# Binding an acidic face of a ferredoxin with an antibody Fv

How does an antibody hold on to a surface covered in carboxylates? Charged groups are comfortable in water, and a binder that buries them must offer something in return. This site on the ferredoxin subunit of the naphthalene 1,2-dioxygenase system mixes aspartates and glutamates with arginines, a small nonpolar patch and exposed backbone.

Target sequence: MRIPLAQLPANGTHIVECDGRRVLLCRSQKGIHAIAEMCPHQKLSLDGGRVRGDFIMCPHHGARFNLEDGRSLSPLTTNGLTLYPVRIDGDMIEVDC

Starting Fv: VH: QVQLVQSGAEVKKPGSSVKVSCKASGGTLGDSPVSWVRQAPGQGLEWMGWIVATSGKTNYAQKFQGRVIITADESSNTAYMELNSLKSEDTAVYYCAKSMVFYGPGGRPVYGGILEIWGQGTMVTVSS VL: DIVLTQTPLSLPVSLGDQASISCRSSQSVVDSNGRTRLHWYLQKPGQSPKLLIYKASKRASGVPDRFSGSGSGTDFTLKISRVEAEDLGVYFCSQSLREDSGTFGAGTKLELK

Co-folded model of the target and the binder:
Amino acid sequence: MRIPLAQLPANGTHIVECDGRRVLLCRSQKGIHAIAEMCPHQKLSLDGGRVRGDFIMCPHHGARFNLEDGRSLSPLTTNGLTLYPVRIDGDMIEVDC
Amino acid sequence: QVQLVQSGAEVKKPGSSVKVSCKASGGTLGDSPVSWVRQAPGQGLEWMGWIVATSGKTNYAQKFQGRVIITADESSNTAYMELNSLKSEDTAVYYCAKSMVFYGPGGRPVYGGILEIWGQGTMVTVSS
Amino acid sequence: DIVLTQTPLSLPVSLGDQASISCRSSQSVVDSNGRTRLHWYLQKPGQSPKLLIYKASKRASGVPDRFSGSGSGTDFTLKISRVEAEDLGVYFCSQSLREDSGTFGAGTKLELK
Repeated sequence: MRIPLAQLPANGTHIVECDGRRVLLCRSQKGIHAIAEMCPHQKLSLDGGRVRGDFIMCPHHGARFNLEDGRSLSPLTTNGLTLYPVRIDGDMIEVDC
Repeated sequence: QVQLVQSGAEVKKPGSSVKVSCKASGGTLGDSPVSWVRQAPGQGLEWMGWIVATSGKTNYAQKFQGRVIITADESSNTAYMELNSLKSEDTAVYYCAKSMVFYGPGGRPVYGGILEIWGQGTMVTVSS
Repeated sequence: DIVLTQTPLSLPVSLGDQASISCRSSQSVVDSNGRTRLHWYLQKPGQSPKLLIYKASKRASGVPDRFSGSGSGTDFTLKISRVEAEDLGVYFCSQSLREDSGTFGAGTKLELK
């Protein structure tokens, strides 16, 4: 799965479909991250969630997750994010799903 | 774009050693594995091993363990393959190739063995 | 080691033909995360191998869309919808399931009749 960097704004999110899975790209100050779209807390979409520093906050219930390792940063859930490996190839993002 | 340039052809006697260099330009070796693959005349491809320059991590094919040493020098942006105790059946073109690297949880590199960029090859001839 | 068996070993074609090359693996090349670790390379006469297809079906940068890869588990196919002169050469499949045991198929030579 390849997508231009320009489609992912700073501190933004972008949904892509990758091998039949819905993946959320997140651009933080630390880089580009690929996570499963659905929040582990309530299985609602993380799209449009607040991306700050190296975490994302779910827009529905405010569960926070570390984007580098996926761990939960709030008491709302002990389940972490599913992460997919990424690479940057020129001006393209590629996800290994 | 990264390019890989290998050292020149070599003629060696049985029992000796050869060391082939593979220099990257247009970018660094980085976290990407550099694999060594050989091709005997008229034959297919044979994977020998790889190194990650930044960590020094290596892996060797079982067939070559004990005879091959793969190294890298970050300061010169160069990988090396040394093959010892040469025999006539080691006559081949030796290629270096740089893999794609993806970054997973914790920023850890994920090695997929996808050989994206290849050097031009180095002919090594082993004869009496 | 995982053995990759390519068929045919030689594939004579006319320009404009469809071509189909098979690669069969002695065991599954799907990793524990569900990712297929099978790739295709083309070696044109006098050149280094070049990556064509990775993870069974993904075209490398700059590879024309007349090349397609498919398959699952142990059986894989590379197809060329209309062979051009620049497509002639030897096609190798490769597996990278484990970091220390990558292997190649014996190659399929695509050549003019």

Every structure and outcome here comes from a computed prediction of the interface, not from measurement. Residues are numbered sequentially along each chain, rather than by an antibody scheme.

At the start, heavy-chain CDR-H3 lies across target P85, V86 and R87 and reaches E68, while the light chain meets target D19, E94, D96 and C97. Each variant is compared with the working design, meaning the best so far.

## Heavy-chain F102L and P105D

Would dropping F102L with P105D mean missing a better binder?

No, predicted binding falls sharply. Heavy-chain F102 ordinarily rests against target P85, V86, R87, E94 and D96, and P105 against target L83. The variant cannot be placed reliably. Leucine may cover the patch poorly, or aspartate may be repelled by the acidic surface, but the effects cannot be separated.

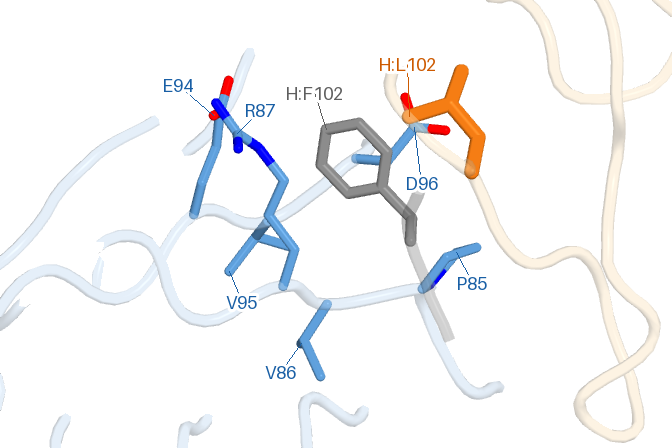
Heavy-chain F102L overlaid on the earlier pose near target P85, V86 and R87, with the old side chain gray, the new one orange and target residues blue. These views use one predicted model apiece and draw its polar contacts as dashes; some don't hold up in repeat predictions, and the text doesn't count them.

## Heavy-chain G104F and light-chain R35K

Should G104F with R35K be considered a gain-of-binding variant?

No, predicted binding is about the same, and neither mutation is kept. Light-chain K35 preserves arginine's contacts, including the salt bridge to target D96. Heavy-chain F104 lies against target L83, Y84 and P85, where glycine only brushed P85, but heavy-chain G106 loses its backbone hydrogen bond to target E68. Gains and losses may cancel.

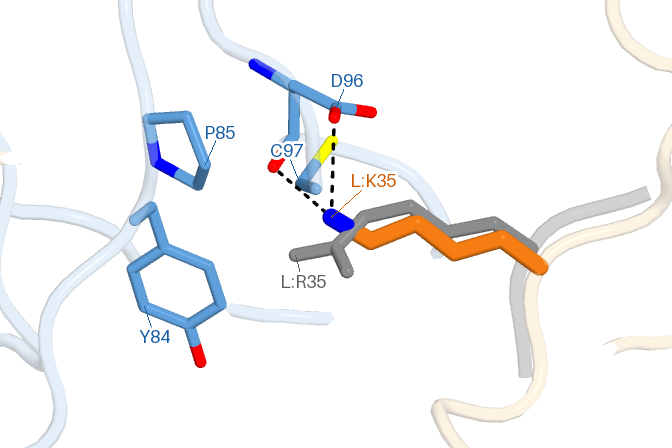
Light-chain R35K beside target D96 and C97.

## Heavy-chain P105Y and G107N

Is P105Y with G107N a neutral change for binding?

No, it is predicted to be beneficial, and both mutations enter the working design. Tyrosine retains proline's contact with target L83, hydrogen bonds to that residue's backbone and reaches target D69. Asparagine hydrogen bonds to target E68, which glycine hardly reached. Hydrogen-bond donors plausibly suit this oxygen-rich region, though neither mutation can claim the credit alone.

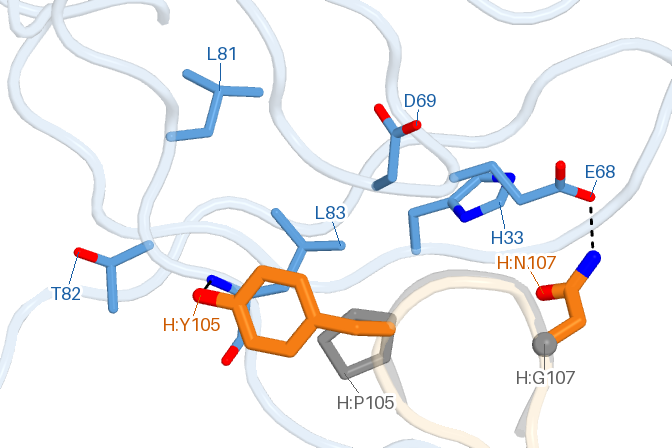
Heavy-chain P105Y and G107N with target E68, D69 and L83.

## Heavy-chain G112L

Would G112L tighten or loosen the grip on the target?

Tighten it, according to the prediction, so it is carried forward. Glycine has no consistent target contact, and leucine only grazes target D96, while light-chain R35 loses its hydrogen bond to that residue's backbone. These contacts do not explain the gain. Replacing a flexible glycine might steady the loop.

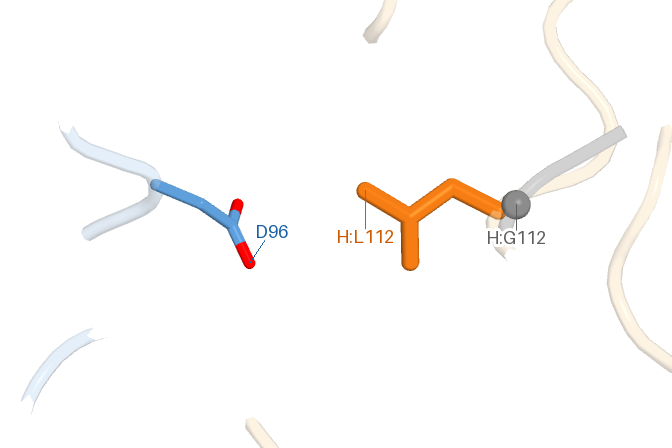
Heavy-chain G112L near target D96.

## Heavy-chain N107Y and light-chain R35N

How should N107Y with R35N rank against the working design?

Far below it in predicted binding. The mutations replace the asparagine that hydrogen bonds to target E68 and the arginine that pairs with target D96. No dependable bound arrangement emerges, so the extra bulk, the missing charge or both could be responsible.

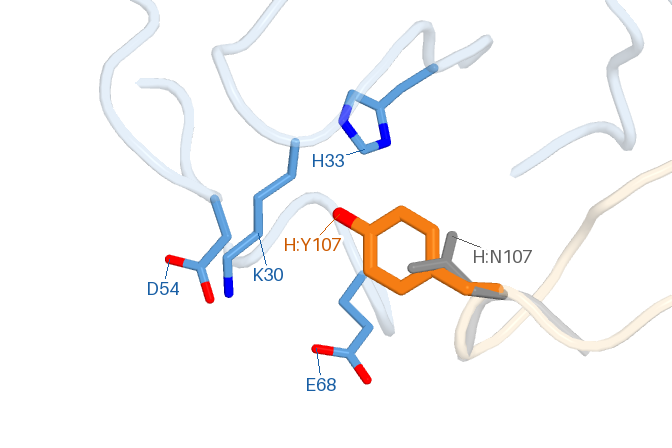
Heavy-chain N107Y near target H33 and E68.

## Light-chain K55W

Would leaving K55W out of the panel mean missing a better binder?

No, expected binding declines steeply. Light-chain K55 forms a salt bridge with target D96, which a bulky, neutral tryptophan cannot reproduce. The variant's placement is uncertain, but this single mutation suggests that the position needs lysine's charge, its slender shape or both.

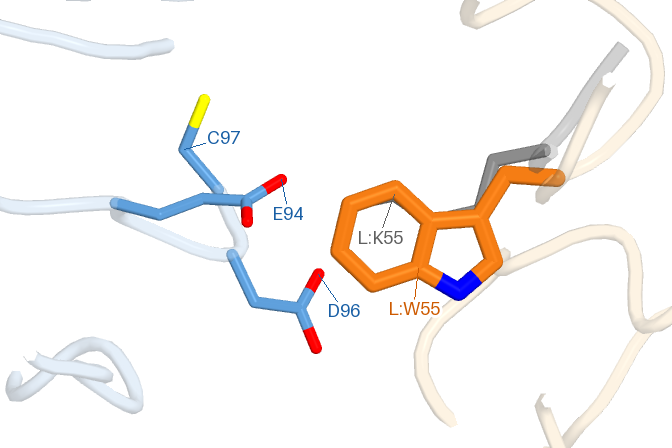
Light-chain K55W with target E94, D96 and C97.

## Heavy-chain G106R and light-chain N33K

Does G106R with N33K count as a gain-of-binding variant?

Yes, predicted binding improves, and both join the working design. Heavy-chain R106 keeps the backbone hydrogen bond to target E68 and adds a salt bridge to target D69, although heavy-chain Y105 lets go of target L83. Light-chain position 33 makes no lasting contact before or after. The salt bridge is a likely contributor, but lysine could also attract the acidic surface from a distance.

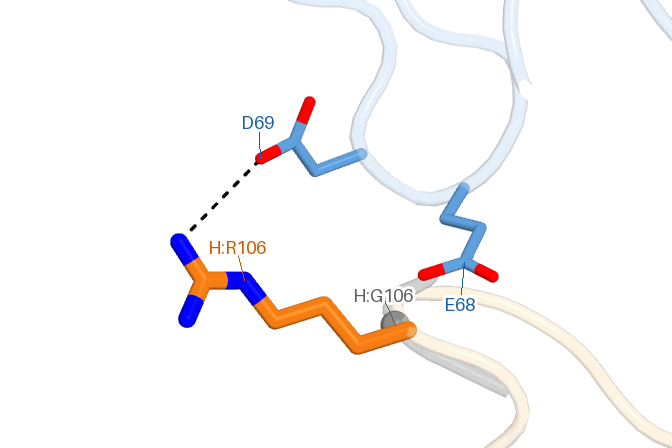
Heavy-chain G106R beside target E68 and D69.

## Heavy-chain N107L and V110Y

Is binding indifferent to N107L with V110Y?

No, the pair is predicted to be very detrimental. Leucine cannot donate asparagine's side-chain hydrogen bond to target E68, and tyrosine may be too large where valine meets target P85. Without a trustworthy model of the complex, both explanations remain tentative.

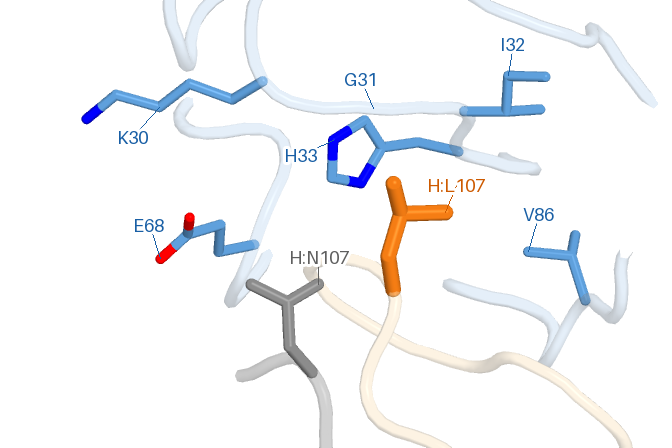
Heavy-chain N107L overlaid on the earlier pose near target H33 and E68.

## Heavy-chain F102Q

Would F102Q strengthen or weaken the hold on the target?

Weaken it greatly, in the prediction, leaving no well-defined binding position. Phenylalanine offers a broad nonpolar face to target P85 and V86 and also lies against target R87, E94 and D96. Flexible, polar glutamine probably cannot replace that packing. Here the loss belongs to this position alone.

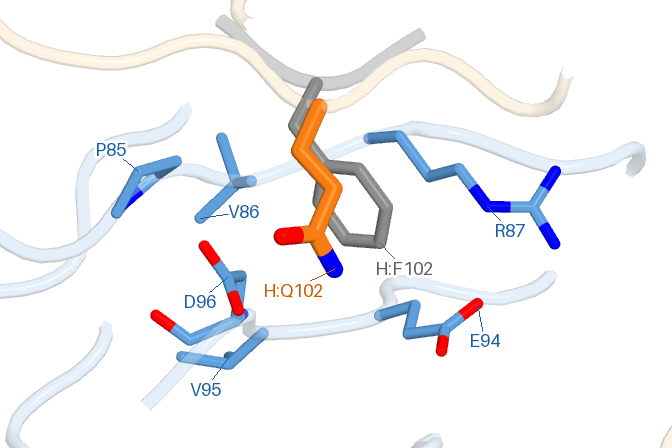
Heavy-chain F102Q overlaid on the earlier pose among target P85, R87, E94 and D96.

## Heavy-chain V101Y and light-chain K58R

Where does V101Y with K58R stand relative to the working design?

Far below it in computed binding. Arginine retains lysine's salt bridge to target D19, and tyrosine, like valine, only skims the target around R87. Heavy-chain Y103 even gains packing against target V86 and a hydrogen bond to the backbone of target I32. The contacts leave this loss unexplained.

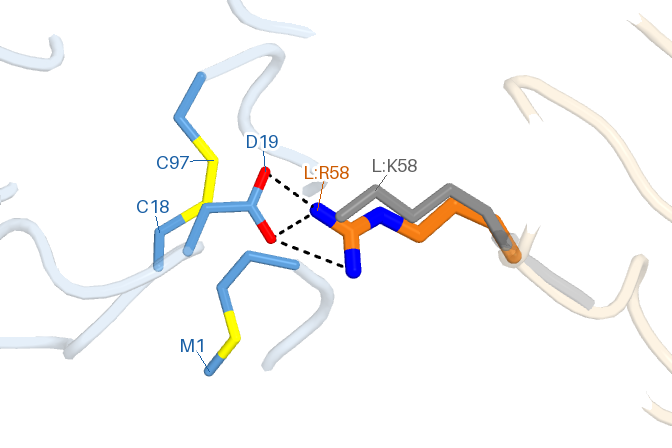
Light-chain K58R near target C18, D19 and C97.

## Light-chain R35Y

Would discarding R35Y mean overlooking a better binder?

No, modelled binding is much weaker. Tyrosine lies against target D96 and C97 and hydrogen bonds to their backbone, but arginine's salt bridge to D96 disappears. Since lysine is tolerated in the earlier paired variant, positive charge appears to matter more here than added neutral contacts.

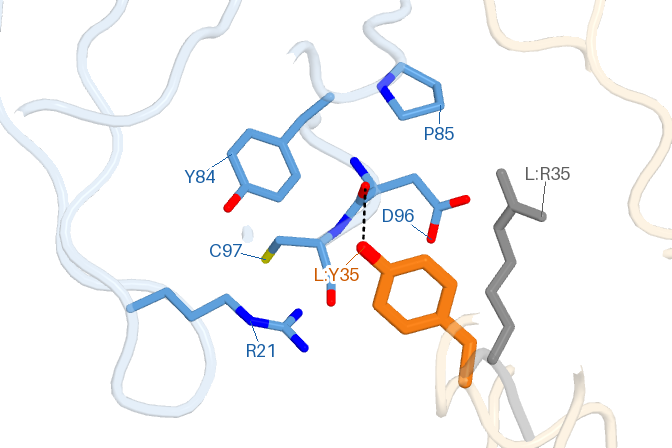
Light-chain R35Y beside target D96 and C97.

## Heavy-chain R106H and light-chain Y54N

Should R106H with Y54N be classed as a gain in binding?

No, the predicted loss is large. Histidine, usually uncharged, keeps the backbone bond to target E68 and touches target D69 without a salt bridge. The short asparagine loses tyrosine's hydrogen bonds to target R2 and E94. Either loss could matter, and renewed contact between heavy-chain Y105 and target L83 evidently does not compensate.

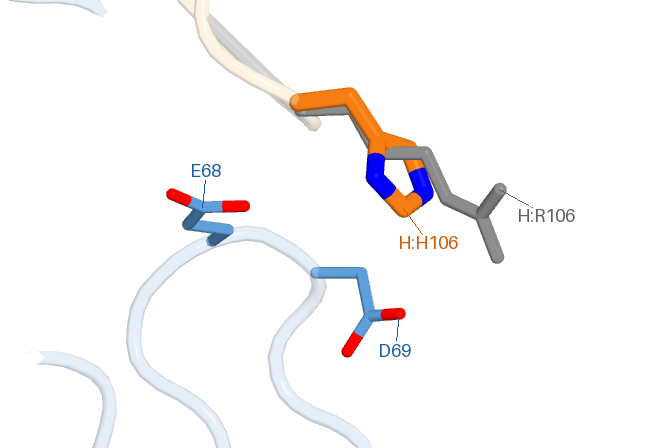
Heavy-chain R106H with target E68 and D69.

## Heavy-chain V101Q and Y103M

Is V101Q with Y103M neutral as far as binding goes?

No, it is predicted to be strongly detrimental. Glutamine remains at the fringe of the interface, and methionine preserves tyrosine's backbone hydrogen bond to target V86. Contacts even appear elsewhere, including heavy-chain L112 against target D96, so the interface offers no clear reason for the decline.

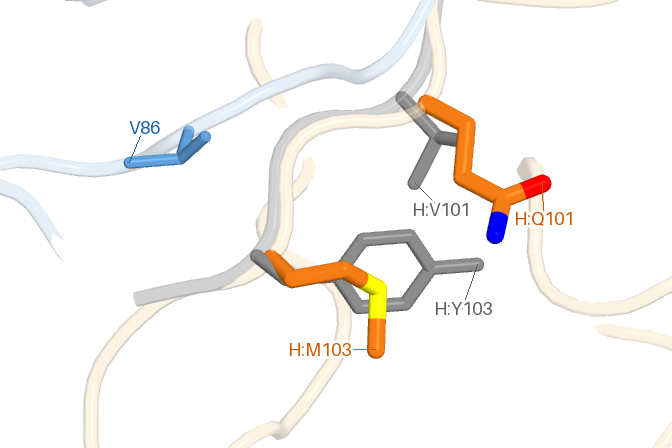
Heavy-chain V101Q and Y103M near target V86.

## Heavy-chain F102R and light-chain R35N

Would F102R with R35N tighten or loosen the grip?

Loosen it severely, the prediction says, with no reliable fit to the target. The variant removes both the ring on the central patch and a positive partner for target D96. Arginine might seem suited to target E94 and D96, but this position also borders positive R87 and nonpolar P85. Each mutation's share is unknown.

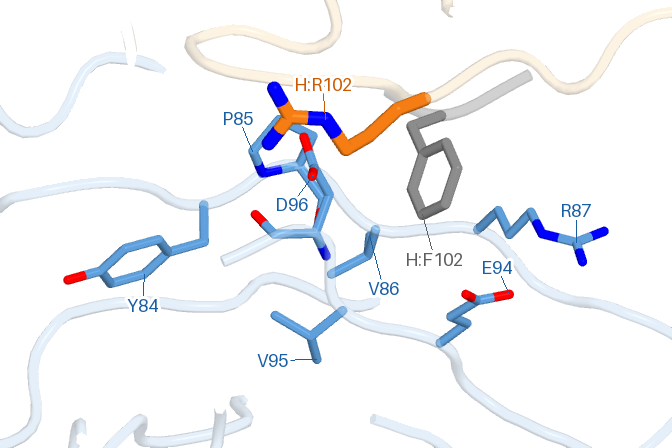
Heavy-chain F102R overlaid on the earlier pose near target P85, R87, E94 and D96.

## Heavy-chain F102H and Y103I

How does F102H with Y103I rank against the working design?

Far lower in expected binding, and its contacts cannot be assigned with confidence. Histidine is aromatic but smaller and more polar than phenylalanine, so it may fit poorly against target P85 and V86. Branched isoleucine could also disturb the adjacent backbone pairing with V86.

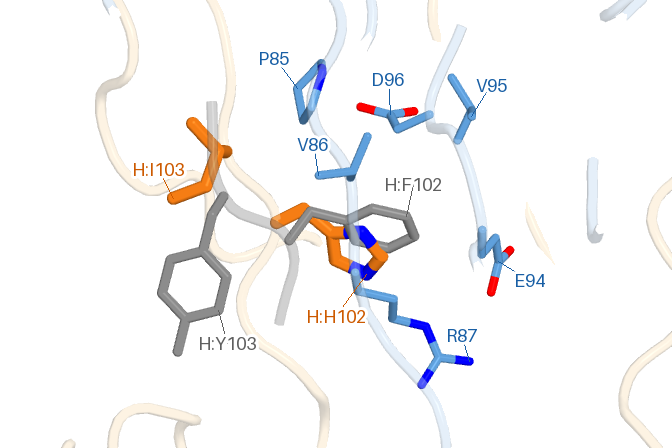
Heavy-chain F102H and Y103I overlaid on the earlier pose beside target P85, V86 and R87.

## Heavy-chain G104L and R106G

Would dropping G104L with R106G sacrifice a better binder?

No, predicted binding is far poorer. Leucine adds packing against target L83, Y84 and P85, where glycine offered little. However, position 106 loses both its salt bridge to target D69 and its backbone bond to target E68, and heavy-chain N107 also loses its hydrogen bond there. Bulk at position 104 may draw the loop away from these acids.

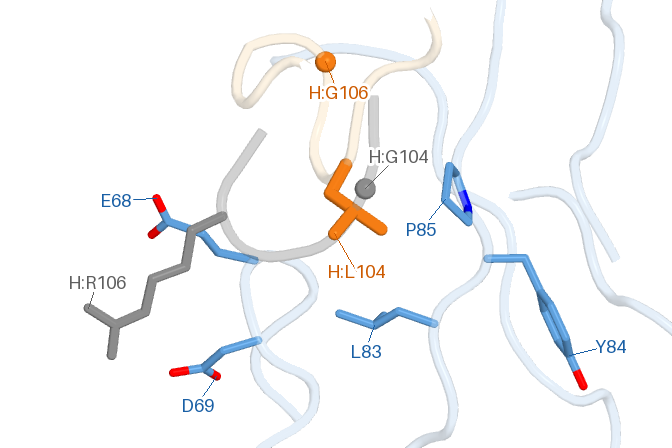
Heavy-chain G104L and R106G with target E68, D69, L83, Y84 and P85.

## Heavy-chain V101I and R106G

Is V101I with R106G a gain-of-binding variant?

No, it loses predicted binding. Isoleucine, like valine, scarcely meets the target. Glycine keeps the backbone bond to target E68 this time, and heavy-chain Y105 regains target L83, which may explain the milder decline. The missing salt bridge to target D69 is a plausible cause, though V101I may contribute.

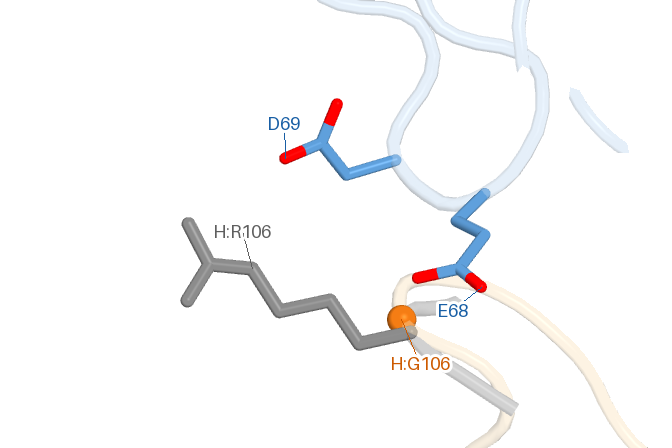
Heavy-chain R106G near target E68 and D69.

## Heavy-chain Y103F

Is Y103F a neutral change for binding?

Yes, predicted binding is about the same, and the working design keeps tyrosine. The hydrogen bond to target V86 runs between backbones and survives the mutation, so the tyrosine hydroxyl appears dispensable.

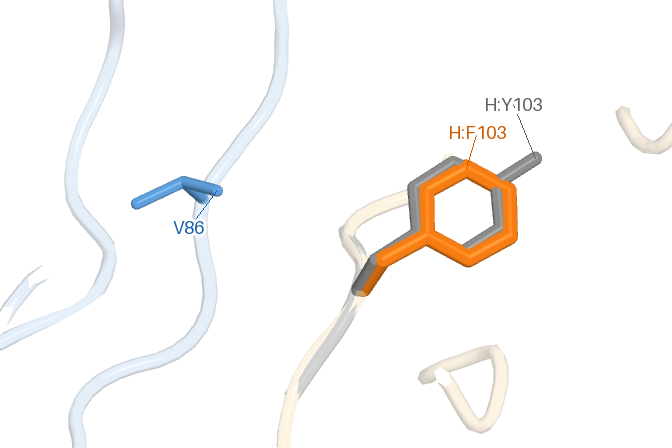
Heavy-chain Y103F beside target V86.

## The resulting design

The best design carries heavy-chain P105Y, G106R, G107N and G112L with light-chain N33K. Its interface is modelled with confidence, and its predicted binding is far better than that of the starting Fv.

Final sequence: VH: QVQLVQSGAEVKKPGSSVKVSCKASGGTLGDSPVSWVRQAPGQGLEWMGWIVATSGKTNYAQKFQGRVIITADESSNTAYMELNSLKSEDTAVYYCAKSMVFYGYRNRPVYLGILEIWGQGTMVTVSS VL: DIVLTQTPLSLPVSLGDQASISCRSSQSVVDSKGRTRLHWYLQKPGQSPKLLIYKASKRASGVPDRFSGSGSGTDFTLKISRVEAEDLGVYFCSQSLREDSGTFGAGTKLELK

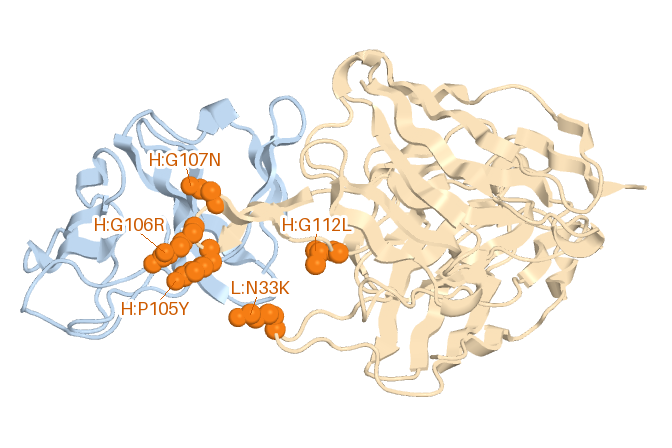
The whole final complex, with the target pale blue, the binder pale orange and side chains that differ from the start as orange spheres.

## What does this target want from a binder?

The predictions favor a nonpolar aromatic center flanked by partners for the target's acids. Heavy-chain F102 supplies the center, against target P85, V86 and R87. Beside it, heavy-chain position 103 pairs with the backbone of target V86 and accepts tyrosine or phenylalanine.

On one flank, they favor positive side chains at light-chain positions 35 and 55, facing target D96. Light-chain Y54 and K58 also engage target E94 and D19, though neither is changed alone. On the other flank, paired mutations support heavy-chain Y105, a positive R106 and a hydrogen-bonding N107 around target E68 and D69. Leucine is favored over glycine at heavy-chain position 112 despite little contact.

The predictions argue against polar replacements for heavy-chain F102 and against trading the salt bridges to target D96 for aromatic bulk. Variants that alter heavy-chain V101 or enlarge G104 bring no gain, although all carry a second mutation. Added contact alone is a poor guide here, so preserve the central ring and the charge pairs first.